User: How can a small protein grip a surface where greasy helical patches are interspersed with polar and charged side chains? The target is an AraC family transcriptional regulator ligand-binding domain-containing protein from Saccharomonospora, and the binder has 94 residues.

Target: MVDWDFPRGVASVALLVDFAVERGVPAERVLAGTGLDPATVADPLAQVEAQQELAVVRNLLAGCAGDAAELGERVGRRYHATAYGIWGFAVTSSPTVGDAIRLALRYVELTYVFCVPELRVDGDRVYLDWHADAVPADVRPFLLARDVAASRTLMSELLGIRPGSEPGRERMRLPRRLLDRRMPQANDHTAALCERQCRELLSRRRERTGVA

Starting binder: HFDDDDELLDFLDRNFPRLFRRFGRRFRFSERFFKAYVEQLAENMDDSDFDALMEHFDSLGFDPGDLDDLGDLSFNDFIILFAIYFYLRRRRRR

Here is the predicted structure of the unmutated complex.
Amino acid sequence: MVDWDFPRGVASVALLVDFAVERGVPAERVLAGTGLDPATVADPLAQVEAQQELAVVRNLLAGCAGDAAELGERVGRRYHATAYGIWGFAVTSSPTVGDAIRLALRYVELTYVFCVPELRVDGDRVYLDWHADAVPADVRPFLLARDVAASRTLMSELLGIRPGSEPGRERMRLPRRLLDRRMPQANDHTAALCERQCRELLSRRRERTGVA
Amino acid sequence: HFDDDDELLDFLDRNFPRLFRRFGRRFRFSERFFKAYVEQLAENMDDSDFDALMEHFDSLGFDPGDLDDLGDLSFNDFIILFAIYFYLRRRRRR
């Protein structure tokens, strides 16, 4: 089973549909053959399968003009913290930047990623590397650019940081000392509440898949 | 400072559209999705969770007569405020 094959909240599909509609692709076309109807997409608490989101992406790419990676970057900037529900609340409330990143990765299945990032510490630097090898090749440039752009948007909005990047590489670089920085909205009570609810939500999603 | 939870709820109920617009201008979001997520957070809170969030809210030191005292709330402060609002609404209906 690939790392990205988990159910996710519907908000990502809703953002993808909105993006395509703004570019002249009817919502009906974006949802064609996906198994998703407009009522499901309109329900903020609905879940979708990863394969359904992939089908939406394929329809978006078939209908929208332009370079796949550029489209991915543009839509990724729409993934504001408010789109992630309890996961976003939990990340914001963490004590330090390092705690926020570790929590974000622990509950990564509450996000919309297909390219799961890996955190590595090397000397006085920290790297976040996005791995796209398991993403189907036809959608890989779009989804890699989307996931990196969404992550950069979250880092700016929730952590107040702008990590360094390397041209032509899907990697972000941070000074190691940044992990010890206090989060501006750190709150022990909120963090405990929100992480508990993250755990409960993840457990419920796994039960629905029938995997024990 | 609010004298009791009913006074706080009445204040929030009167001012929710204005507070929500202020949050939306600052943090950019789909109003529908955010409301549902915060309602879900509040639905899954117990009384101990509520008491902890109220302690944080009280520490902010707002004057109940002046909405502008809520001006520079952080993202997390707004989440707490809205969760308190939805929790109190649910409790009053019971």
């Amino acid at each position: 089973m690939v790392d990205w094959d988990f159910p996710r909240g519907v908000a990502s599909v809703a953002l993808l549909v909105d993006f395509a509609v703004e570019r002249g692709v009817p919502a009906e076309r974006v949802l064609a053959g996906t198994g998703l109807d407009p009522a499901t997409v309109a329900d903020p608490l609905a879940q979708v399968e990863a394969q359904q989101e992939l089908a939406v992406v394929r329809n978006l790419l078939a209908g929208c003009a332009g370079d796949a990676a550029e489209l991915g970057e543009r839509v990724g900037r729409r993934y504001h913290a408010t789109a992630y529900g309890i996961w976003g609340f939990a990340v914001t409330s963490s004590p330090t930047v390092g705690d926020a990143i570790r929590l974000a990765l622990r509950y990564v299945e509450l996000t919309y990623v297909f390219c799961v990032p890996e955190l590595r510490v090397d000397g006085d630097r920290v790297y976040l590397d996005w791995h796209a090898d398991a993403v189907p090749a036809d959608v890989r440039p779009f989804l890699l650019a989307r996931d990196v752009a969404a992550s950069r948007t979250l880092m700016s909005e929730l952590l107040g940081i702008r990590p360094g990047s390397e041209p032509g590489r899907e990697r972000m670089r941070l000074p190691r000392r940044l992990l010890d920085r206090r989060m501006p909205q750190a709150n022990d009570h909120t963090a405990a509440l929100c992480e508990r609810q993250c755990r409960e939500l993840l457990s419920r999603r796994r039960e629905r898949t029938g995997v024990a | 400072h609010f004298d009791d939870d009913d006074e706080l709820l009445d204040f929030l109920d009167r001012n929710f559209p204005r507070l929500f617009r202020r949050f939306g201008r600052r943090f950019r979001f789909s109003e529908r999705f955010f409301k549902a997520y915060v309602e879900q957070l509040a639905e899954n809170m117990d009384d101990s969770d509520f008491d902890a969030l109220m302690e944080h809210f009280d520490s902010l030191g707002f004057d109940p007569g002046d909405l502008d005292d809520l001006g520079d709330l952080s993202f997390n402060d707004f989440i707490i405020l809205f969760a308190i609002y939805f929790y109190l609404r649910r409790r009053r209906r019971r």

Expert: It has to cover the nonpolar patches while leaving polar groups a partner or access to water. Every structure and binding effect here is a model's prediction, not a measurement. Each mutant is compared with the template, the best binder so far.

User: Does F23Y+A36M make the binder less effective?

Expert: Yes, it is predicted to be less effective. Tyr23 loses the faint touch Phe23 has with target Thr82. In helix 2, Met36 keeps alanine's contact with target Pro44 and also reaches Leu45. These small changes don't explain the decline.

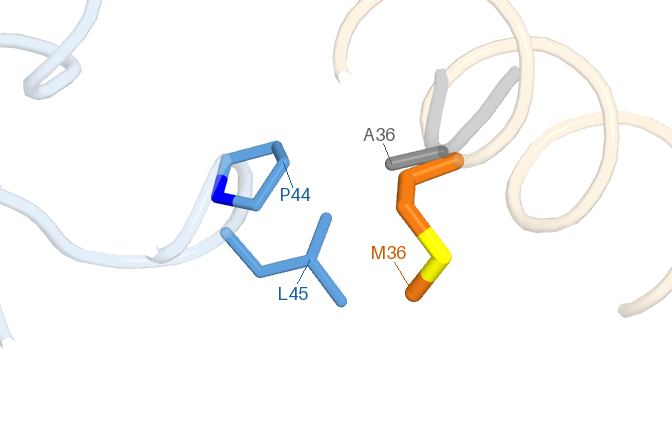
A36M beside target Pro44 and Leu45, with the old side chain gray, the new one orange and target residues blue. Here and below, any dashes link polar atoms that lie close in one sampled model; the description keeps to bonds found in a majority of the models.

User: Does L41H+N44Q undermine what the template does well?

Expert: Yes, severely, with no reliable binding arrangement predicted. The template's Leu41 lies against target Ile86, Phe89 and Leu193, and its Asn44 against Gln197. Polar histidine probably suits that greasy patch poorly, though glutamine may contribute.

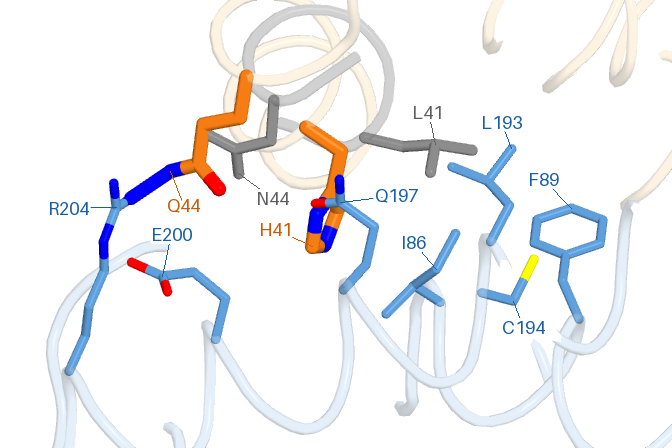
L41H+N44Q with target Ile86, Phe89, Leu193 and Gln197.

User: Quick check on R28F+A36S: gain, loss or wash?

Expert: A predicted wash. Loop residue Arg28 touches target His80 and hydrogen-bonds through its backbone to Thr82. Phe28 instead rests on Thr82, while binder Phe27 supplies a backbone bond, suggesting an adaptable loop. Ser36 still meets target Pro44.

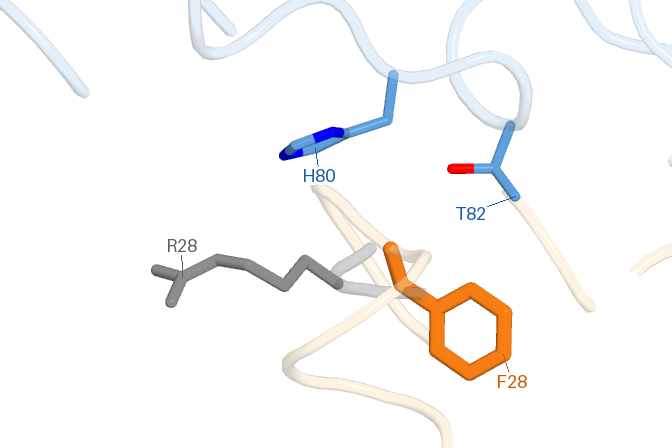
R28F near target His80 and Thr82.

User: How's binding affected by M45W+S74Q?

Expert: Negatively, in the model. Both loop positions keep their target partners, Leu193 and Gln185 respectively, but binder Phe34, Tyr37 and Val38 all lose target Phe89. The added bulk may unseat helix 2.

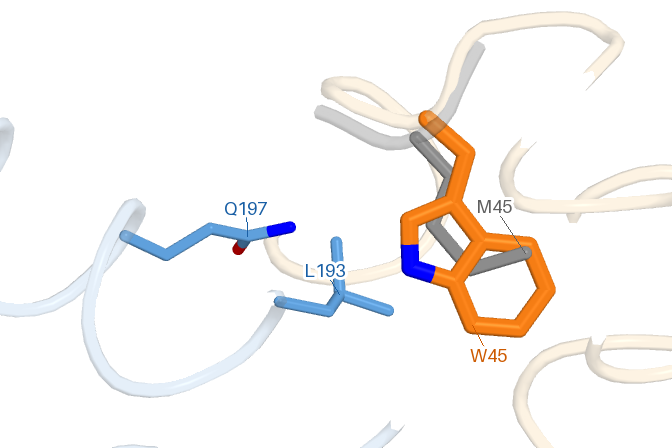
M45W near target Leu193 and Gln197.

User: Is F23Q+F27H stronger or weaker than the template?

Expert: Much weaker, by prediction. Neither helix 1 position has a firm target contact before or after, yet binder Arg28 and Phe29 let go of target His80 and Thr82. The phenylalanines may support that loop from within the binder.

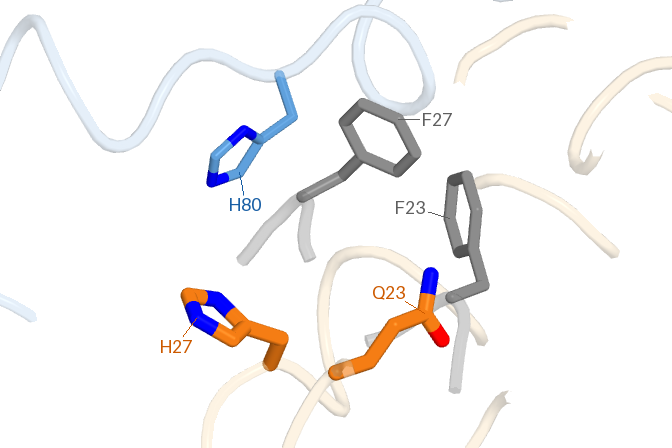
F23Q+F27H near target His80, with the old binder overlaid on the new pose.

User: Does N44Y+N76D make the binder less effective?

Expert: Yes, the prediction is far poorer. Tyr44 retains target Gln197 and adds a hydrogen bond to Arg204, but Asp76, in helix 4, loses asparagine's bond to target Ser93. Binder Arg28 also loses its backbone bond. A charge at 76 may be costly to bury, though neither mutation is isolated.

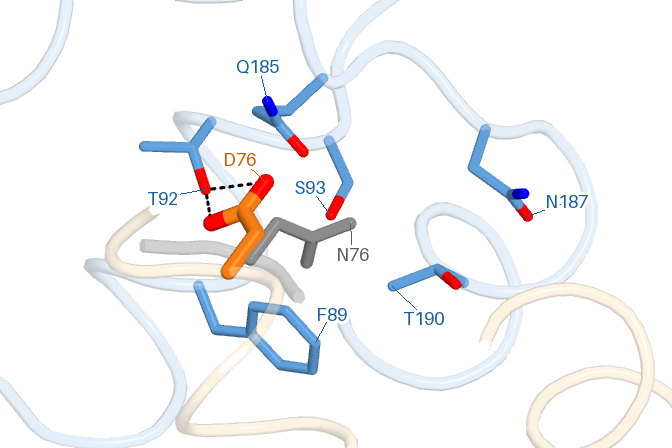
N76D among target Phe89, Thr92, Ser93 and Gln185.

User: Does R28E+L53Q undermine the template?

Expert: No, it is expected to keep pace. Glu28 preserves arginine's contacts despite the reversed charge. In helix 3, Leu53 only grazes target Thr190 and Leu193; Gln53 hydrogen-bonds to the first and leans on the second, without net benefit.

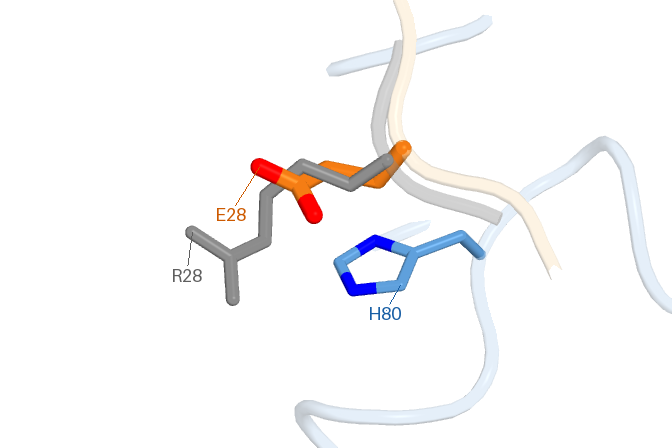
R28E beside target His80.

User: N44D+F75Y: gain, loss or wash?

Expert: A large predicted loss. Asp44 trades target Gln197 for a salt bridge with Arg204. Phe75, in helix 4, nestles against target Thr82, Phe89 and Thr92, whereas Tyr75 merely brushes Thr92 and Leu158, and the binder shifts. There may be no room for the hydroxyl.

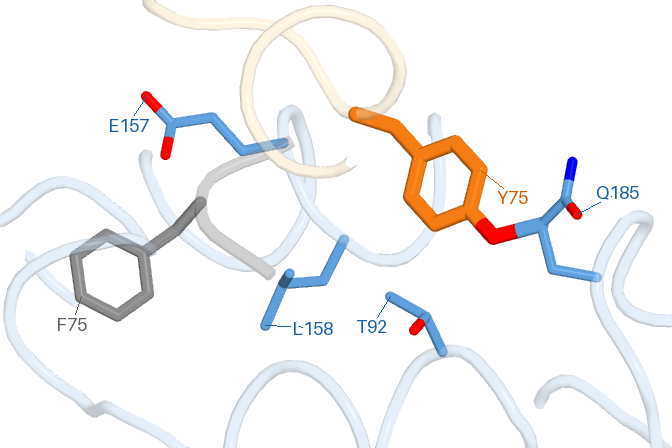
F75Y with target Thr92, Glu157, Leu158 and Gln185, the old binder overlaid on the new pose.

User: What does F29Q+R32L do to binding?

Expert: Little, the model suggests. Gln29 stays against target Thr82 and adds a hydrogen bond to its backbone. Leu32 gives up arginine's bond to the target Ala42 backbone and its contact with Pro44, and binder Arg28 disengages. Gains and losses may cancel.

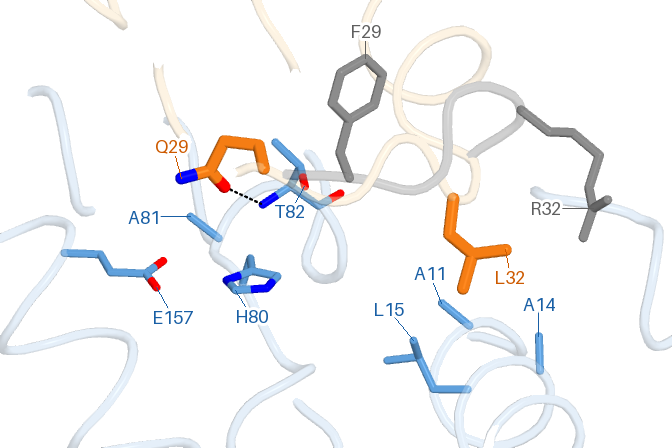
F29Q+R32L with target Ala11, Ala14, His80 and Thr82.

User: Is A52L+H56Q stronger or weaker?

Expert: Neither; it is predicted to be on par. Leu52 touches target His189 as alanine does, while Gln56 keeps histidine's hydrogen bond to target Asn187 and also meets His189. This face of helix 3 seems tolerant.

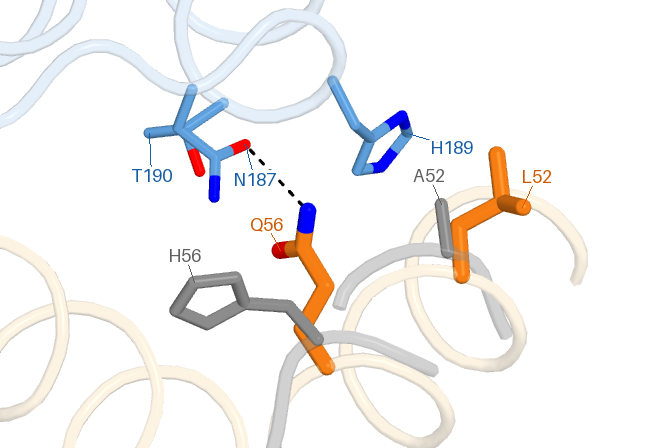
A52L+H56Q by target Asn187, His189 and Thr190.

User: Does R28T+F75G make the binder less effective?

Expert: Yes, far less in the model. Thr28 loses arginine's contacts, and Gly75 replaces the ring's packing with just a backbone bond to target Glu157. The binder shifts, pulling Phe34 and Tyr37 off target Phe89. Since position 28 accepts other changes, the missing ring is the likelier cause.

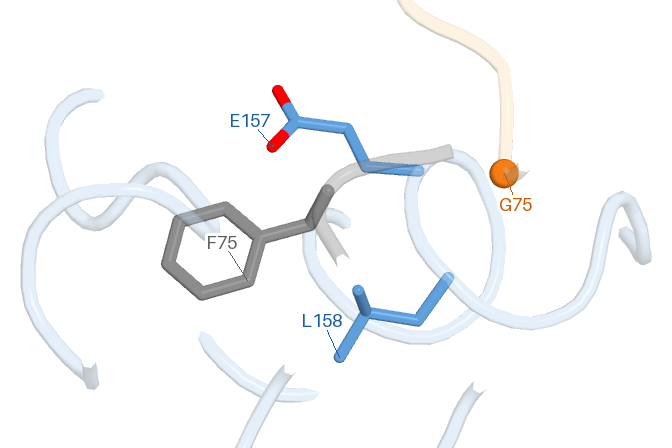
F75G near target Glu157 and Leu158, with the old binder overlaid on the new pose.

User: Does V38W+A52S undermine the template?

Expert: Yes, predicted binding falls. Ser52 gains hydrogen bonds to target His189, and Trp38 meets target Phe89 as valine does. However, binder Phe34 and Phe75 lose target Thr82, and Tyr37 loses Ala83, perhaps because tryptophan crowds the interface.

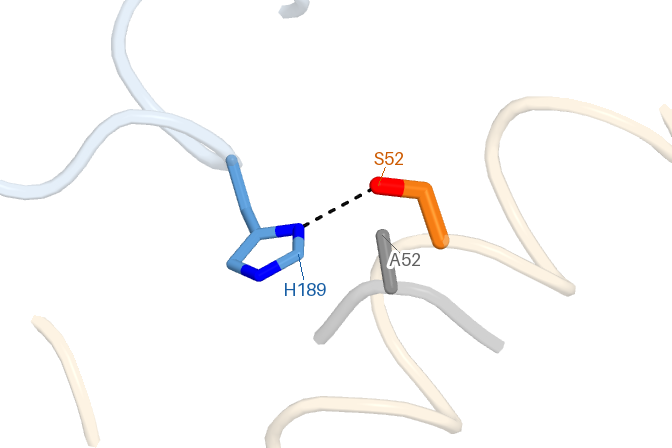
A52S beside target His189.

User: And F33R+A36V: gain, loss or wash?

Expert: A computed loss. Phe33, in helix 2, covers target Val10, Ala11, Ala14 and Pro44, but Arg33 keeps only Ala11. A charged side chain probably fits this nonpolar patch badly. Val36 adds target Leu45 without rescuing the mutant.

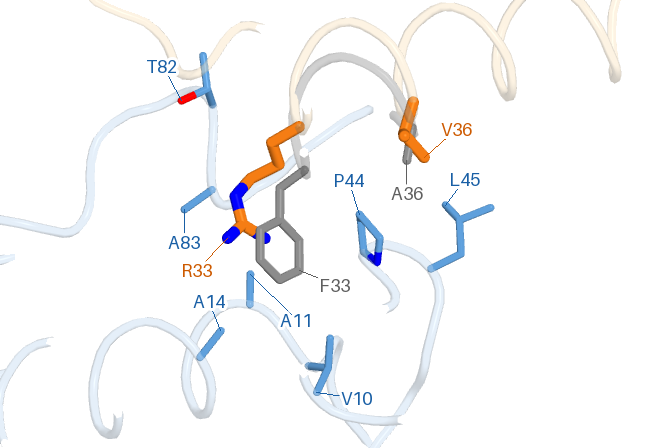
F33R+A36V with target Val10, Ala11, Ala14, Pro44 and Leu45.

User: How's binding affected by D49E+H56S?

Expert: Positively, by prediction, so this becomes the template. Glu49 keeps aspartate's salt bridge with target Arg196 and its contact with Leu193; Ser56 keeps the bond to target Asn187. Elsewhere, binder Leu41 gains target Cys194, and the backbones of Asn44 and Phe75 bond to target Arg196 and Gln185, although Asn76 loses Ser93. Helix 3 may seat better, but neither mutation can be credited alone.

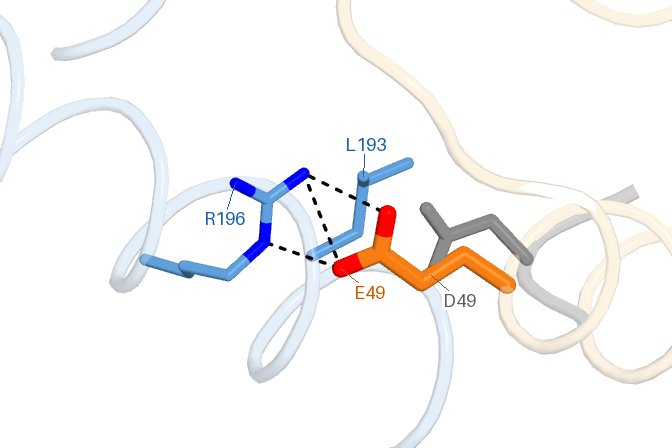
D49E beside target Leu193 and Arg196.

User: Is D46E+F75K stronger or weaker than this new template?

Expert: Far weaker, the model says. Loop residue Glu46 meets target Arg196 more fully than aspartate does, but Lys75 holds none of phenylalanine's target partners: Ala81, Thr82, Phe89, Thr92 and Gln185. Burying lysine's charge there is probably unfavorable.

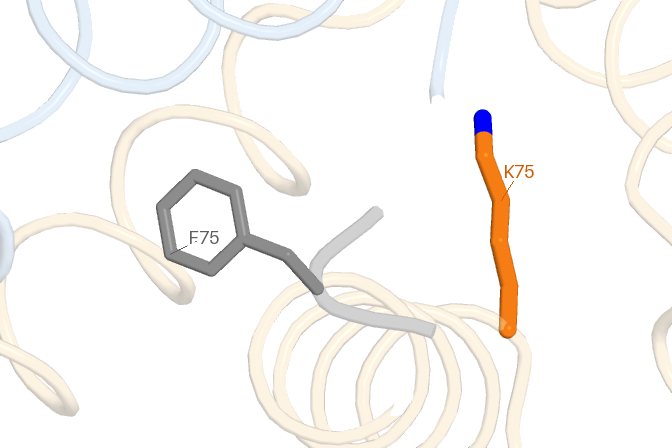
F75K, with the old binder overlaid on the new pose and no target residue close enough to draw.

User: Does Q40E+F75L make the binder less effective?

Expert: Yes, drastically, and the model finds no trustworthy complex. The template's Gln40 only skims target Leu45 and Gln197. Leucine keeps position 75 greasy but may not fill the ring's space, though the new charge at 40 could also matter.

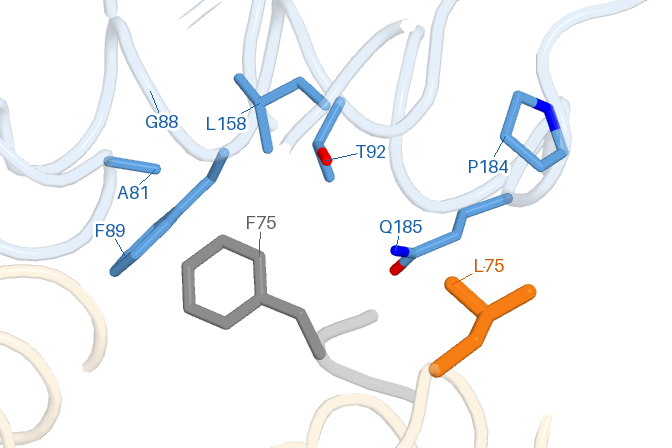
F75L overlaid on the earlier design's pose, among target Ala81, Phe89, Thr92 and Gln185.

User: Does A52G+N76V undermine the template?

Expert: No, it is predicted to build on it, and both mutations carry forward. Val76 gives up asparagine's hydrogen bond to target Thr190, but keeps touching it and Gln185 and adds Thr92 and Ser93. Gly52 largely withdraws from target His189, while binder Leu53 settles against His189 and Thr190. Closer packing may explain the pair's advantage.

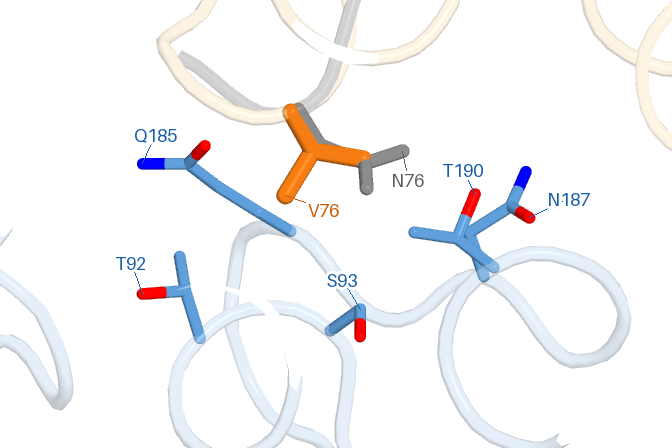
N76V among target Thr92, Ser93, Gln185 and Thr190.

User: R28G+R32K: gain, loss or wash?

Expert: A wash in the model, so the template stays. Gly28 loses target His80 and just grazes Thr82. Lys32 preserves arginine's bond to the target Ala42 backbone and adds contact with Pro44. Neither arginine appears essential.

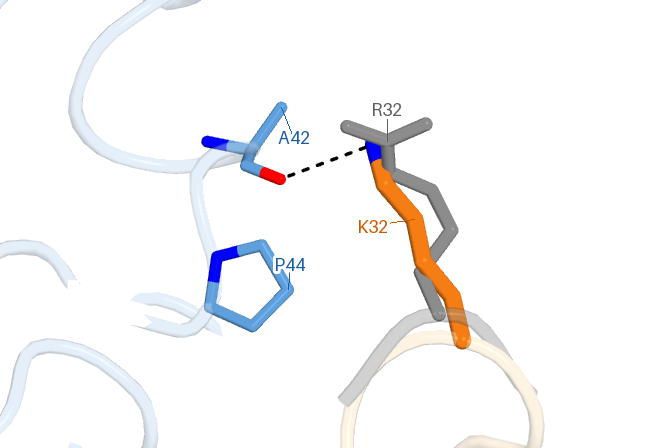
R32K beside target Ala42 and Pro44.

User: Which design is best overall?

Expert: The one carrying D49E+A52G+H56S+N76V. It is predicted to bind far better than the starting design, with a confidently modelled interface.

Final binder: HFDDDDELLDFLDRNFPRLFRRFGRRFRFSERFFKAYVEQLAENMDDSEFDGLMESFDSLGFDPGDLDDLGDLSFVDFIILFAIYFYLRRRRRR

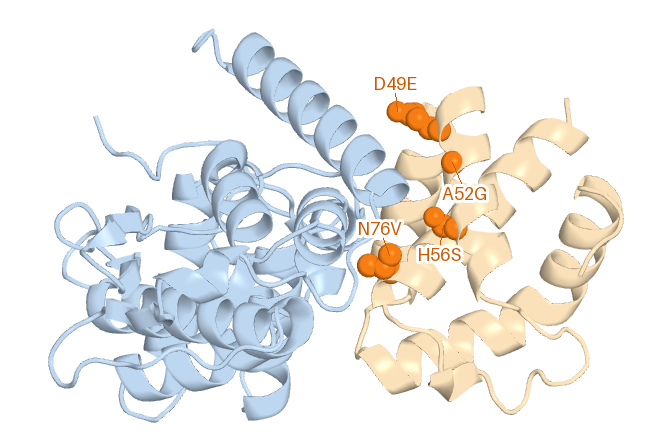
The final complex, with the target pale blue, the binder pale orange and side chains that differ from the start as orange spheres.

User: What does this target want from a binder?

Expert: The predictions favor a nonpolar core around target Phe89, supplied by binder Phe34, Tyr37, Val38, Leu41, Phe75 and Ile79, with Phe33 covering the patch around target Ala11. Every mutant replacing Phe75 or Asn44 fares far worse, though each carries a second mutation.

Around that core, they favor glutamate at binder position 49 facing target Arg196 together with serine at 56 bonding to Asn187, and valine at 76 against target Thr92 and Ser93 together with glycine at 52. Binder positions 28, 29 and 32 are more forgiving.

They argue against charge at binder positions 33, 75 and 76, histidine at 41, tryptophan at 38 or 45, and polar replacements for Phe23 and Phe27 together. An extra hydrogen bond or salt bridge does not appear to repay disturbed core packing.